# Substitutions in a minibinder against a Herpetosiphon polyketide cyclase/dehydrase

The target is a polyketide cyclase/dehydrase from Herpetosiphon.

Target sequence: MPIGQVAFVNHCDIAAPRELCFRYISDFTHDPEWWLPVTSSQRICGQGLGAIYEQVASVGVLHFSSLIEITAYHPEQSMAFTITSHGVMHCQVQYDFSDHGGITTFTMSSTISFLPMWIRLIAPIFKGLLIQQVTSHFAILKQQIEMLAAVEA

Starting binder sequence: SREILEALFQAVAAAAILSSSDDDDEIERVIDAYADELYRAVRDAGGDPDDDSPGSRRMRRRLRPFLRRFFRSARDDDDDVPDVLLELLEFLLR

Predicted complex (target, then binder):
């Protein structure tokens, strides 16, 4: 593991078809609905592979923007993307979807590379917090998709 | 302590965003916001929901110098930023 790089994996089981989970999750314009810090998310250009989104998130009283680029796109199965926050971090993320008897297991694999040297030295302290924050957002995601599944049924 | 760690993470993220800023007024506003956030996190970990006591006001005043050092050191990319963060953490955990 390179110094200053943090990697972790999160998953959750969603009682919904894999197609619905992928359709909702892969459309990053939905991110403000389940990623609490994200205040806006817009597709800038492209569709599927190579699509670029711009997101704005809040950190306390500050707002910052990030660019997301989809680098791999396999509908209903998996996708990969990068997140770039200028001067702060580069993140590589993979989403995987598997179906087990009408329940979708959604897996998020993240690798974060921080840019400032002082952040690289302290980044490991925050790994557990990052994992927990993603887990709490997954609870909201699960609720949102399961409500959509009930409506579409 | 989780609340304290979350507040520290937000302060670290803010310092990273502000590291290219020359706006001292913006930095002071951020210091004020994170002093309140860190105080609230310490209060919640200690189980004291009331935050306007004389002791709590003294705590908030003491947090500002630590935060000012932290943001200033981070903006200058000083070698002592990890040490400043450690001092702040030790102050909060007492």
């Amino acid at each position: 593991m390179p110094i200053g790089q943090v990697a972790f994996v999160n998953h959750c089981d969603i009682a919904a078809p894999r197609e619905l989970c992928f359709r909702y999750i892969s459309d990053f314009t939905h991110d403000p609905e389940w990623w609490l810090p994200v205040t806006s998310s817009q597709r800038i250009c492209g569709q599927g592979l190579g699509a670029i989104y711009e997101q704005v998130a809040s950190v306390g009283v500050l707002h910052f923007s990030s660019l997301i680029e989809i680098t791999a796109y396999h509908p209903e199965q998996s996708m990969a993307f990068t997140i770039t926050s200028h001067g702060v971090m580069h993140c590589q993320v993979q989403y995987d979807f598997s179906d087990h008897g009408g329940i979708t297991t959604f897996t998020m694999s993240s690798t974060i590379s921080f840019l400032p040297m002082w952040i690289r030295l302290i980044a490991p302290i925050f790994k557990g917090l990052l994992i927990q924050q993603v887990t709490s957002h997954f609870a909201i995601l699960k609720q949102q998709i399961e409500m959509l599944a009930a409506v579409e049924a | 302590s989780r609340e304290i760690l979350e507040a520290l993470f937000q302060a670290v993220a803010a310092a990273a965003i502000l590291s290219s800023s020359d706006d001292d007024d913006e930095i002071e506003r951020v210091i004020d916001a994170y002093a309140d956030e860190l105080y609230r996190a310490v209060r919640d970990a200690g189980g004291d929901p009331d935050d306007d006591s004389p002791g709590s006001r003294r705590m908030r005043r003491r947090l500002r110098p630590f935060l000012r050092r932290f943001f200033r050191s981070a903006r200058d990319d000083d070698d002592d930023v990890p040490d400043v963060l450690l001092e702040l953490l030790e102050f909060l955990l007492r």

All structures here, and all verdicts on whether a change strengthens, weakens or preserves binding, are computed rather than measured.

## Mutant 1: F9M

F9M leaves the binder's predicted grip about the same as that of the starting design, our first reference. In the binder's first helix, F9 lies against target F126, L129 and L130. Methionine keeps F126 and L129 but misses L130, suggesting that a flexible hydrophobic chain can substitute for the ring. Elsewhere, binder D77 gains a hydrogen bond to the backbone of target W118, while binder R2 loses its packing against target Q132. The reference is unchanged.

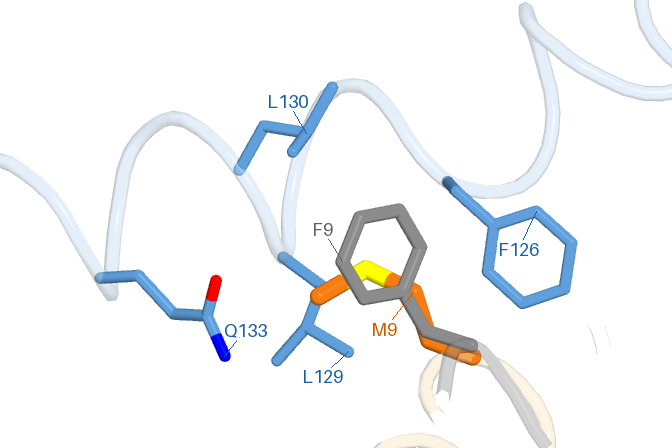
F9M beside target F126, L129 and L130, with the old side chain gray, the new one orange and target residues blue. The close-ups each come from a single predicted structure, whose polar contacts are dashed; a bond that most other predictions lack is treated as absent in the text.

## Mutant 2: F9R + P82E

Here F9R + P82E lowers predicted binding, and the pair is dropped. Binder F9 occupies a hydrophobic patch, while P82, in the fourth helix, only grazes target L121 and I122. The mutant cannot be placed reliably on the target. Putting charges beside nonpolar side chains is a plausible cost, though either substitution could be responsible.

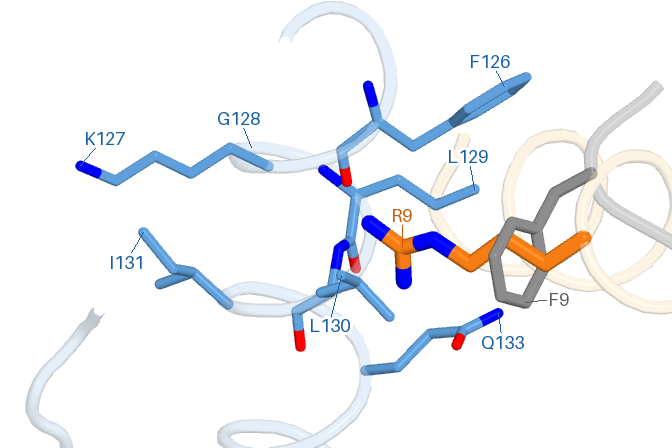
F9R, overlaid on the reference pose, near target F126, L129 and L130.

## Mutant 3: A15L + I17W

The predicted effect of A15L + I17W on binding is negative, so the reference stays. In the binder's first helix, A15 meets target W118, and I17 meets target L62 and F64. Both replacements are hydrophobic but larger and may crowd these surfaces, although the modelled complex is too uncertain to show this.

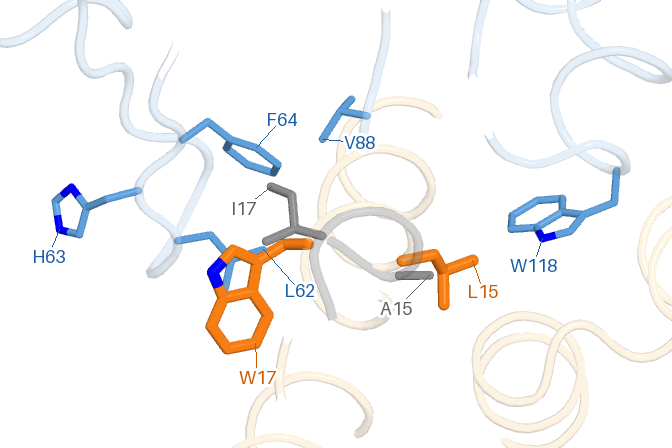
I17W and A15L with target L62, F64 and W118.

## Mutant 4: V12A + A74D

For V12A + A74D, the prediction is reduced binding. Binder V12 nestles among target W118, I122 and F126, and A74, in the third helix, also touches W118. No dependable binding geometry emerges. Alanine may leave a cavity, and aspartate may sit poorly against the tryptophan ring. Neither is kept.

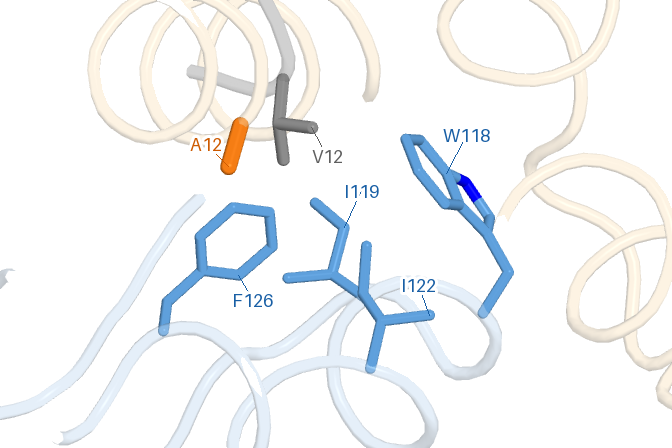
V12A with target W118, I122 and F126.

## Mutant 5: R2Q

With R2Q in place, the target is predicted to be engaged about as well as by the reference. Near the binder's N-terminus, R2 both hydrogen-bonds to target Q132 and lies against it. Glutamine preserves only the hydrogen bond, so the positive charge and extra packing appear dispensable. The reference retains R2.

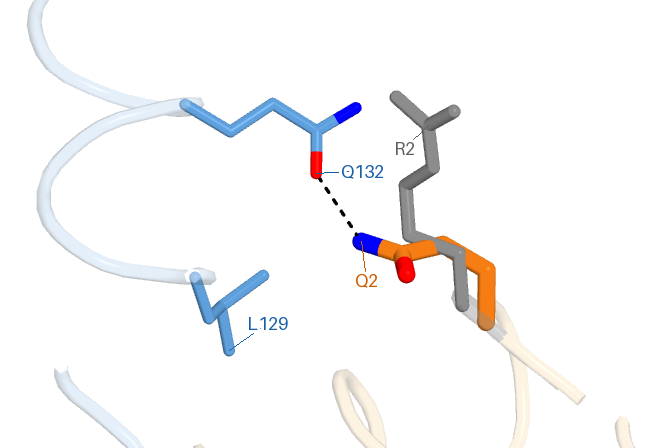
R2Q near target L129 and Q132.

## Mutant 6: E6A

E6A makes the binder no more or less adhesive in the prediction, and is not adopted. Binder E6 rests against target L129. The tie suggests that glutamate contributes little, but the mutant's placement is uncertain, so the contacts cannot confirm this.

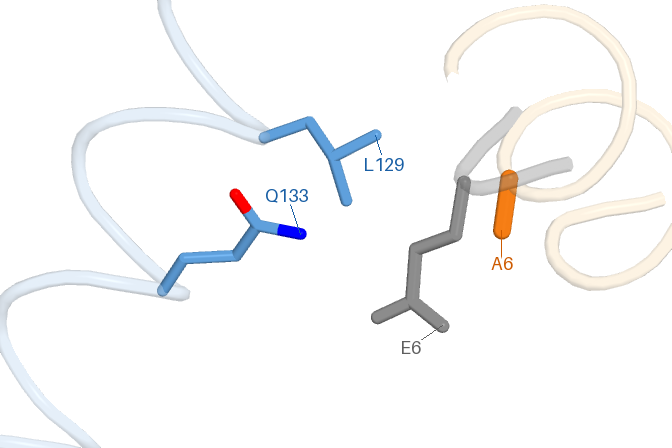
E6A near target L129 and Q133.

## Mutant 7: L85F

Here L85F raises predicted binding and becomes the reference. In the binder's fourth helix, L85 reaches only target I122, whereas phenylalanine also reaches I125 and F126. Binder L8 now settles against target F126 too. The larger ring probably covers hydrophobic surface that leucine leaves unused.

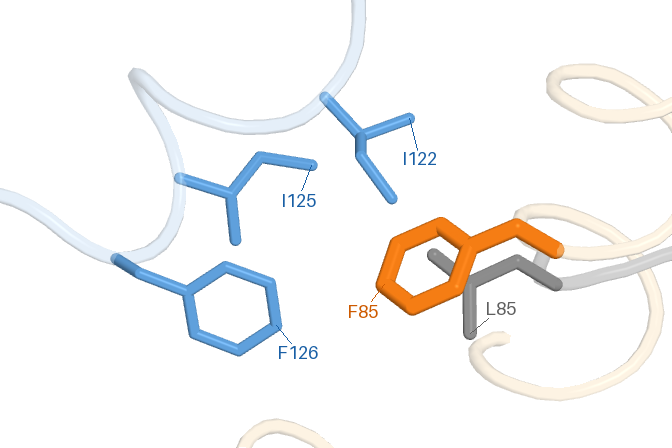
L85F with target I122, I125 and F126.

## Mutant 8: A16Q

The computed effect of A16Q on binding is neutral. In the binder's first helix, A16 touches target V88 and W118; glutamine keeps V88 and trades W118 for P116 and I119. Binder V12 also picks up target I119, while binder L5 loses target F126. These exchanges may cancel out, and A16 stays.

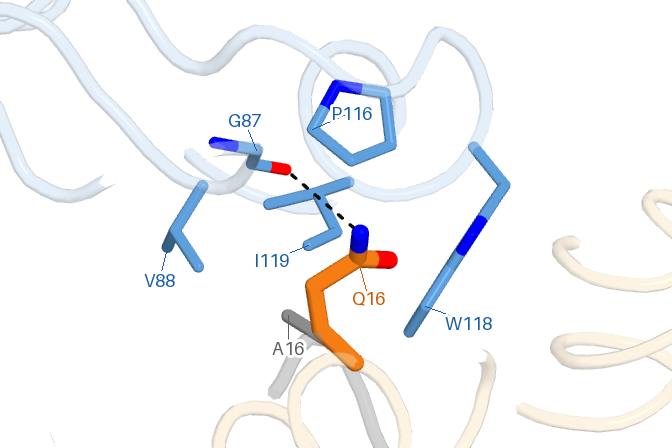
A16Q with target V88, P116, W118 and I119.

## Mutant 9: E6Q + L8F

For E6Q + L8F, the prediction is greatly reduced binding, and both are discarded. Binder E6 only brushes target L129 and Q133 in the reference, while L8 lies against target F126. The mutant has no trustworthy docked position. Since position 6 tolerates alanine, crowding by F8 is the likelier cause, though it is not tested alone.

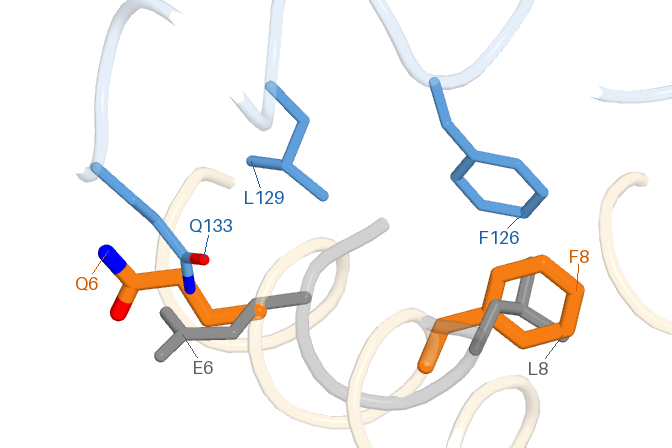
E6Q and L8F with target F126, L129 and Q133.

## Mutant 10: V12P + A13H

With V12P + A13H in place, the target is predicted to be engaged far worse than by the reference, which stands. Binder V12 contacts target W118, I122 and F126, and binder A13 contacts target V59. The new arrangement is unresolved. Proline lacks the backbone NH needed within a helix and may distort this one, while histidine brings polarity to a nonpolar contact.

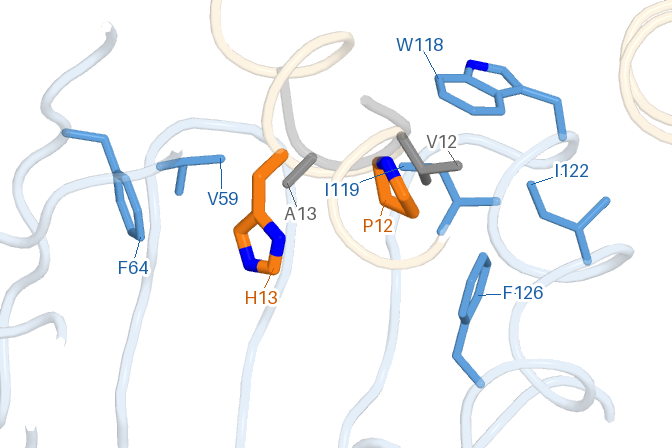
V12P and A13H, overlaid on the reference pose, with target V59, W118, I122 and F126.

## Mutant 11: R2K + L5Y + L8F + A16K

R2K + L5Y + L8F + A16K greatly weakens the binder's predicted hold and is set aside. All lie in the first helix, where R2 meets target Q132, L5 meets F126 and L129, L8 meets F126, and A16 meets V88 and W118. No reliable complex is obtained. Added rings may overfill the space around target F126, but the lysines could also contribute.

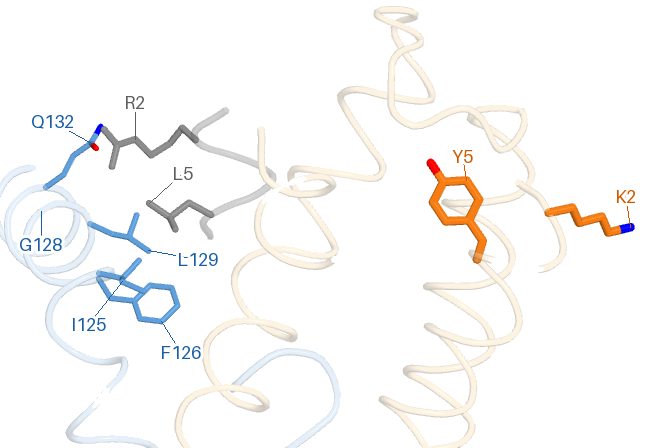
L5Y and R2K, overlaid on the reference pose, with target F126, L129 and Q132.

## Mutant 12: L18M + D79P

Here L18M + D79P raises predicted binding, and both enter the reference. Binder M18 lies against target L62 just as leucine does. Position 79, in the fourth helix, makes no lasting contact as either residue, and binder L8 loses its packing with target F126. The contacts do not explain the gain.

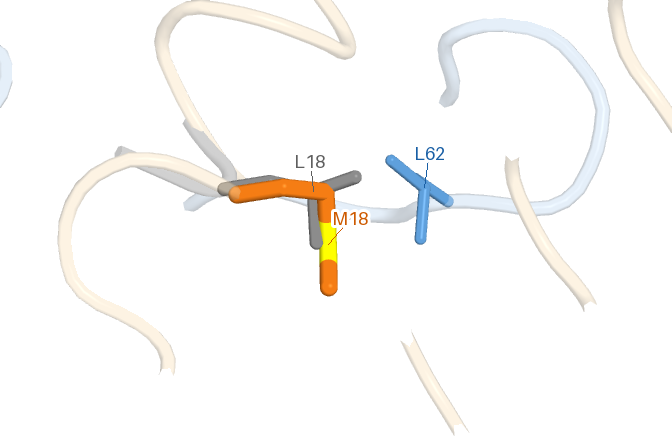
L18M beside target L62.

## Mutant 13: L8F + I17V

The predicted effect of L8F + I17V on binding is strongly negative, and neither is retained. Binder L8 now only skims target F126, while I17 covers target L62 and F64. The mutant's orientation is uncertain. L8F recurs in mutants 9, 11 and 13, all large losses, which implicates the ring, although shortening position 17 may also cost packing.

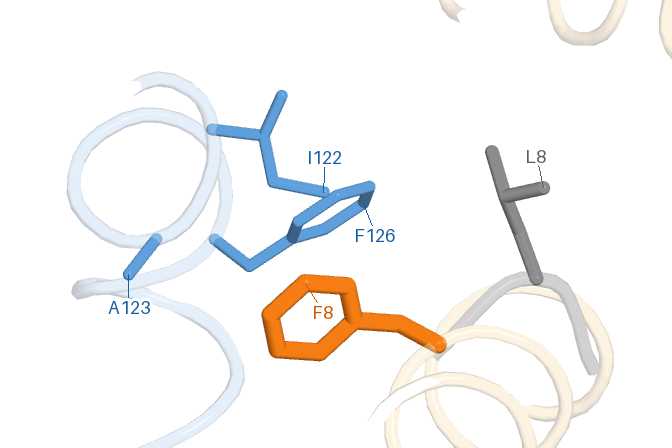
L8F near target I122, A123 and F126.

## Mutant 14: Y34S + D48G

For Y34S + D48G, the prediction is essentially unchanged binding. In the binder's second helix, Y34 hydrogen-bonds to the backbone of target V59 and V61 and lies along G60, V61 and L62. Serine keeps none of this, and binder loop position 48 has no stable contact before or after. The tyrosine thus seems less important than it looks. The reference is unchanged.

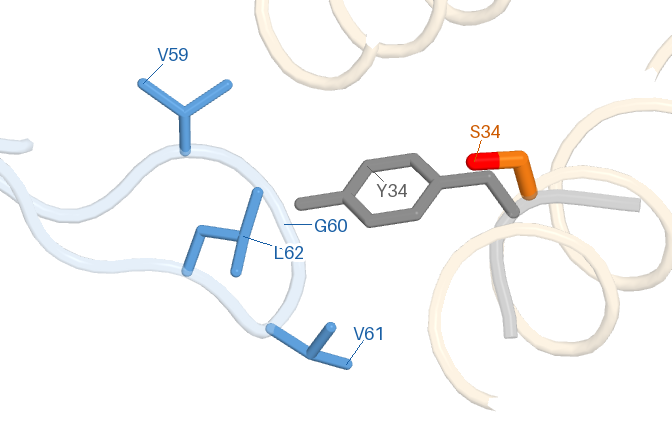
Y34S beside target V59, G60, V61 and L62.

## Mutant 15: A13L + Y34S

With A13L + Y34S in place, the target is predicted to be engaged better than by the reference, and both are carried forward. Binder S34 again gives up the tyrosine's contacts, while L13, like alanine, touches target V59. Binder F9, V12 and P82 gain target F114, I119 and W118, respectively, and binder L5 loses target L129. Comparison with mutant 14 points to leucine's added hydrophobic bulk, though it may depend on the room that Y34S frees.

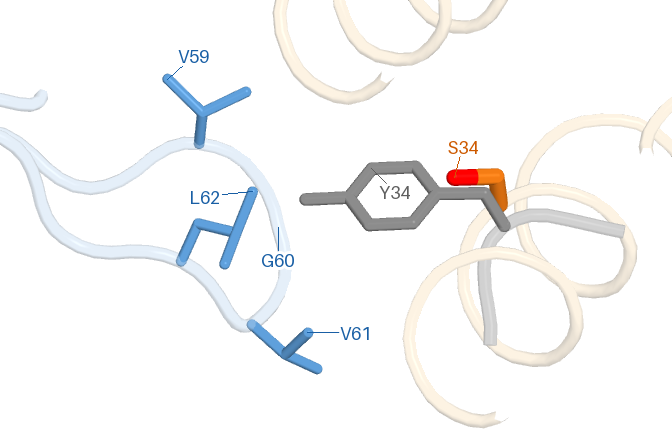
Y34S with target V59, G60, V61 and L62.

## Mutant 16: E3R + I17K + F70L + V81A

E3R + I17K + F70L + V81A tightens the binder's predicted hold and gives a new reference. Binder K17 preserves isoleucine's contacts with target L62 and F64 and adds a hydrogen bond to the H63 backbone. Lysine can do both because a hydrocarbon stem carries its amino group. The smaller binder residues L70 and A81 still meet target W118, and position 3 remains without a steady partner.

Elsewhere, binder D77 gains contact with target P116 and a hydrogen bond to the M117 backbone. Binder L13 shifts from target V59 to F64, and binder F85 loses target I125. No single substitution can be credited.

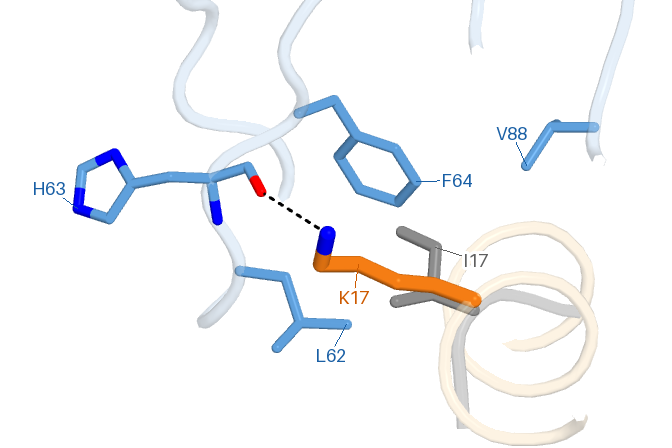
I17K with target L62, H63 and F64.

## Mutant 17: F85L

Here F85L lowers predicted binding, so F85 stays. Leucine retains target I122 but loses F126, and binder D77 loses its contacts with target P116 and M117, including the hydrogen bond. This reversal supports mutant 7: the ring is favored in both backgrounds, probably because it extends to F126.

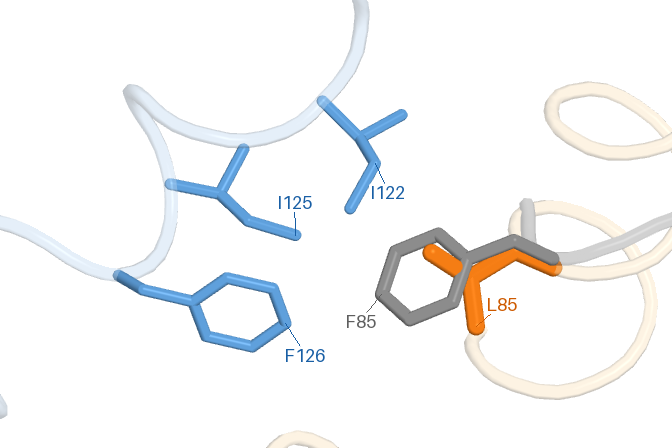
F85L with target I122, I125 and F126.

## Mutant 18: E6T + P65K + P82A

The predicted effect of E6T + P65K + P82A on binding is positive, and all are adopted. Binder T6 only grazes target L129 and Q133, where glutamate rests against L129. Binder A82 keeps target L121 but releases W118, and position 65, in the third helix, has no persistent contact either way. Binder L5 regains target L129, and binder L86 takes up target I122 as binder V12 loses it. Replacing prolines may steady the helices, but the individual contributions are unknown.

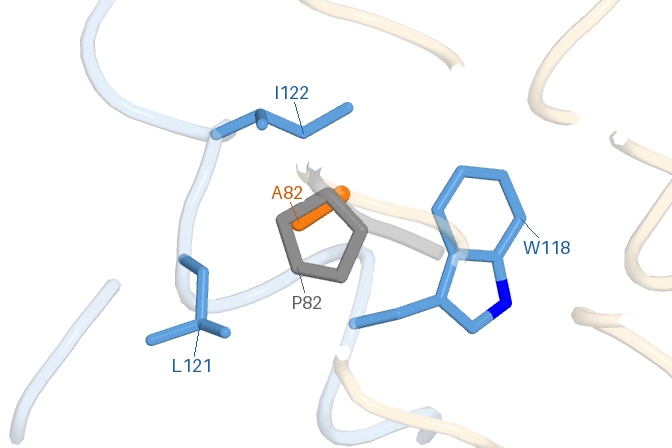
P82A with target W118, L121 and I122.

## The resulting design

Mutant 18 is the best design overall, with a confidently modelled interface and far better predicted binding than the start. It carries E3R, E6T, A13L, I17K, L18M, Y34S, P65K, F70L, D79P, V81A, P82A and L85F.

Final binder sequence: SRRILTALFQAVLAAAKMSSSDDDDEIERVIDASADELYRAVRDAGGDPDDDSPGSRRMRRRLRKFLRRLFRSARDDDPDAADVFLELLEFLLR

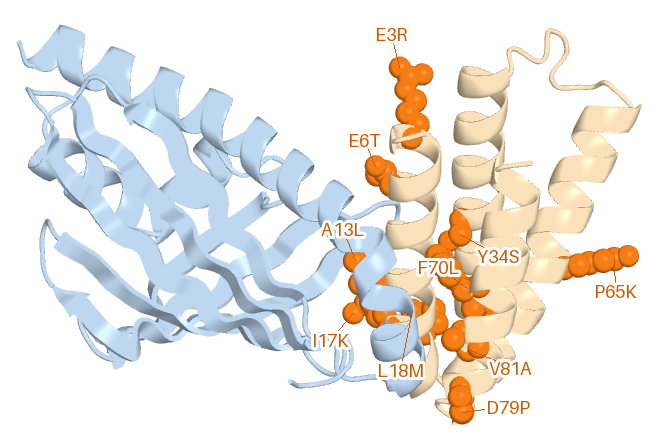
The final complex, with the target pale blue, the binder pale orange and side chains that differ from the start as orange spheres.

## What the target wants from a binder

The predictions favor hydrophobic coverage of the target's helical surface from W118 to L130. Binder L5, F9, V12 and F85 converge on target F126. Phenylalanine at 85 has the clearest support, and position 9 also accepts methionine. Target W118 is well served by small or aliphatic side chains at binder positions 12, 15, 70, 74 and 81, with binder D77 hydrogen-bonding to the nearby target backbone.

At target L62 and F64, the favored designs supply leucine at 13, methionine at 18 and a lysine at 17 that also reaches the target H63 backbone, though each arrives with other substitutions. Binder positions 2, 6, 16 and 34 appear more forgiving.

The predictions disfavor a return to leucine at 85. On the weaker evidence of combined substitutions, they also argue against phenylalanine at 8, alanine or proline at 12, added bulk at 15 and 17 together, and charges at 9, 74 or 82, where the binder faces nonpolar target side chains.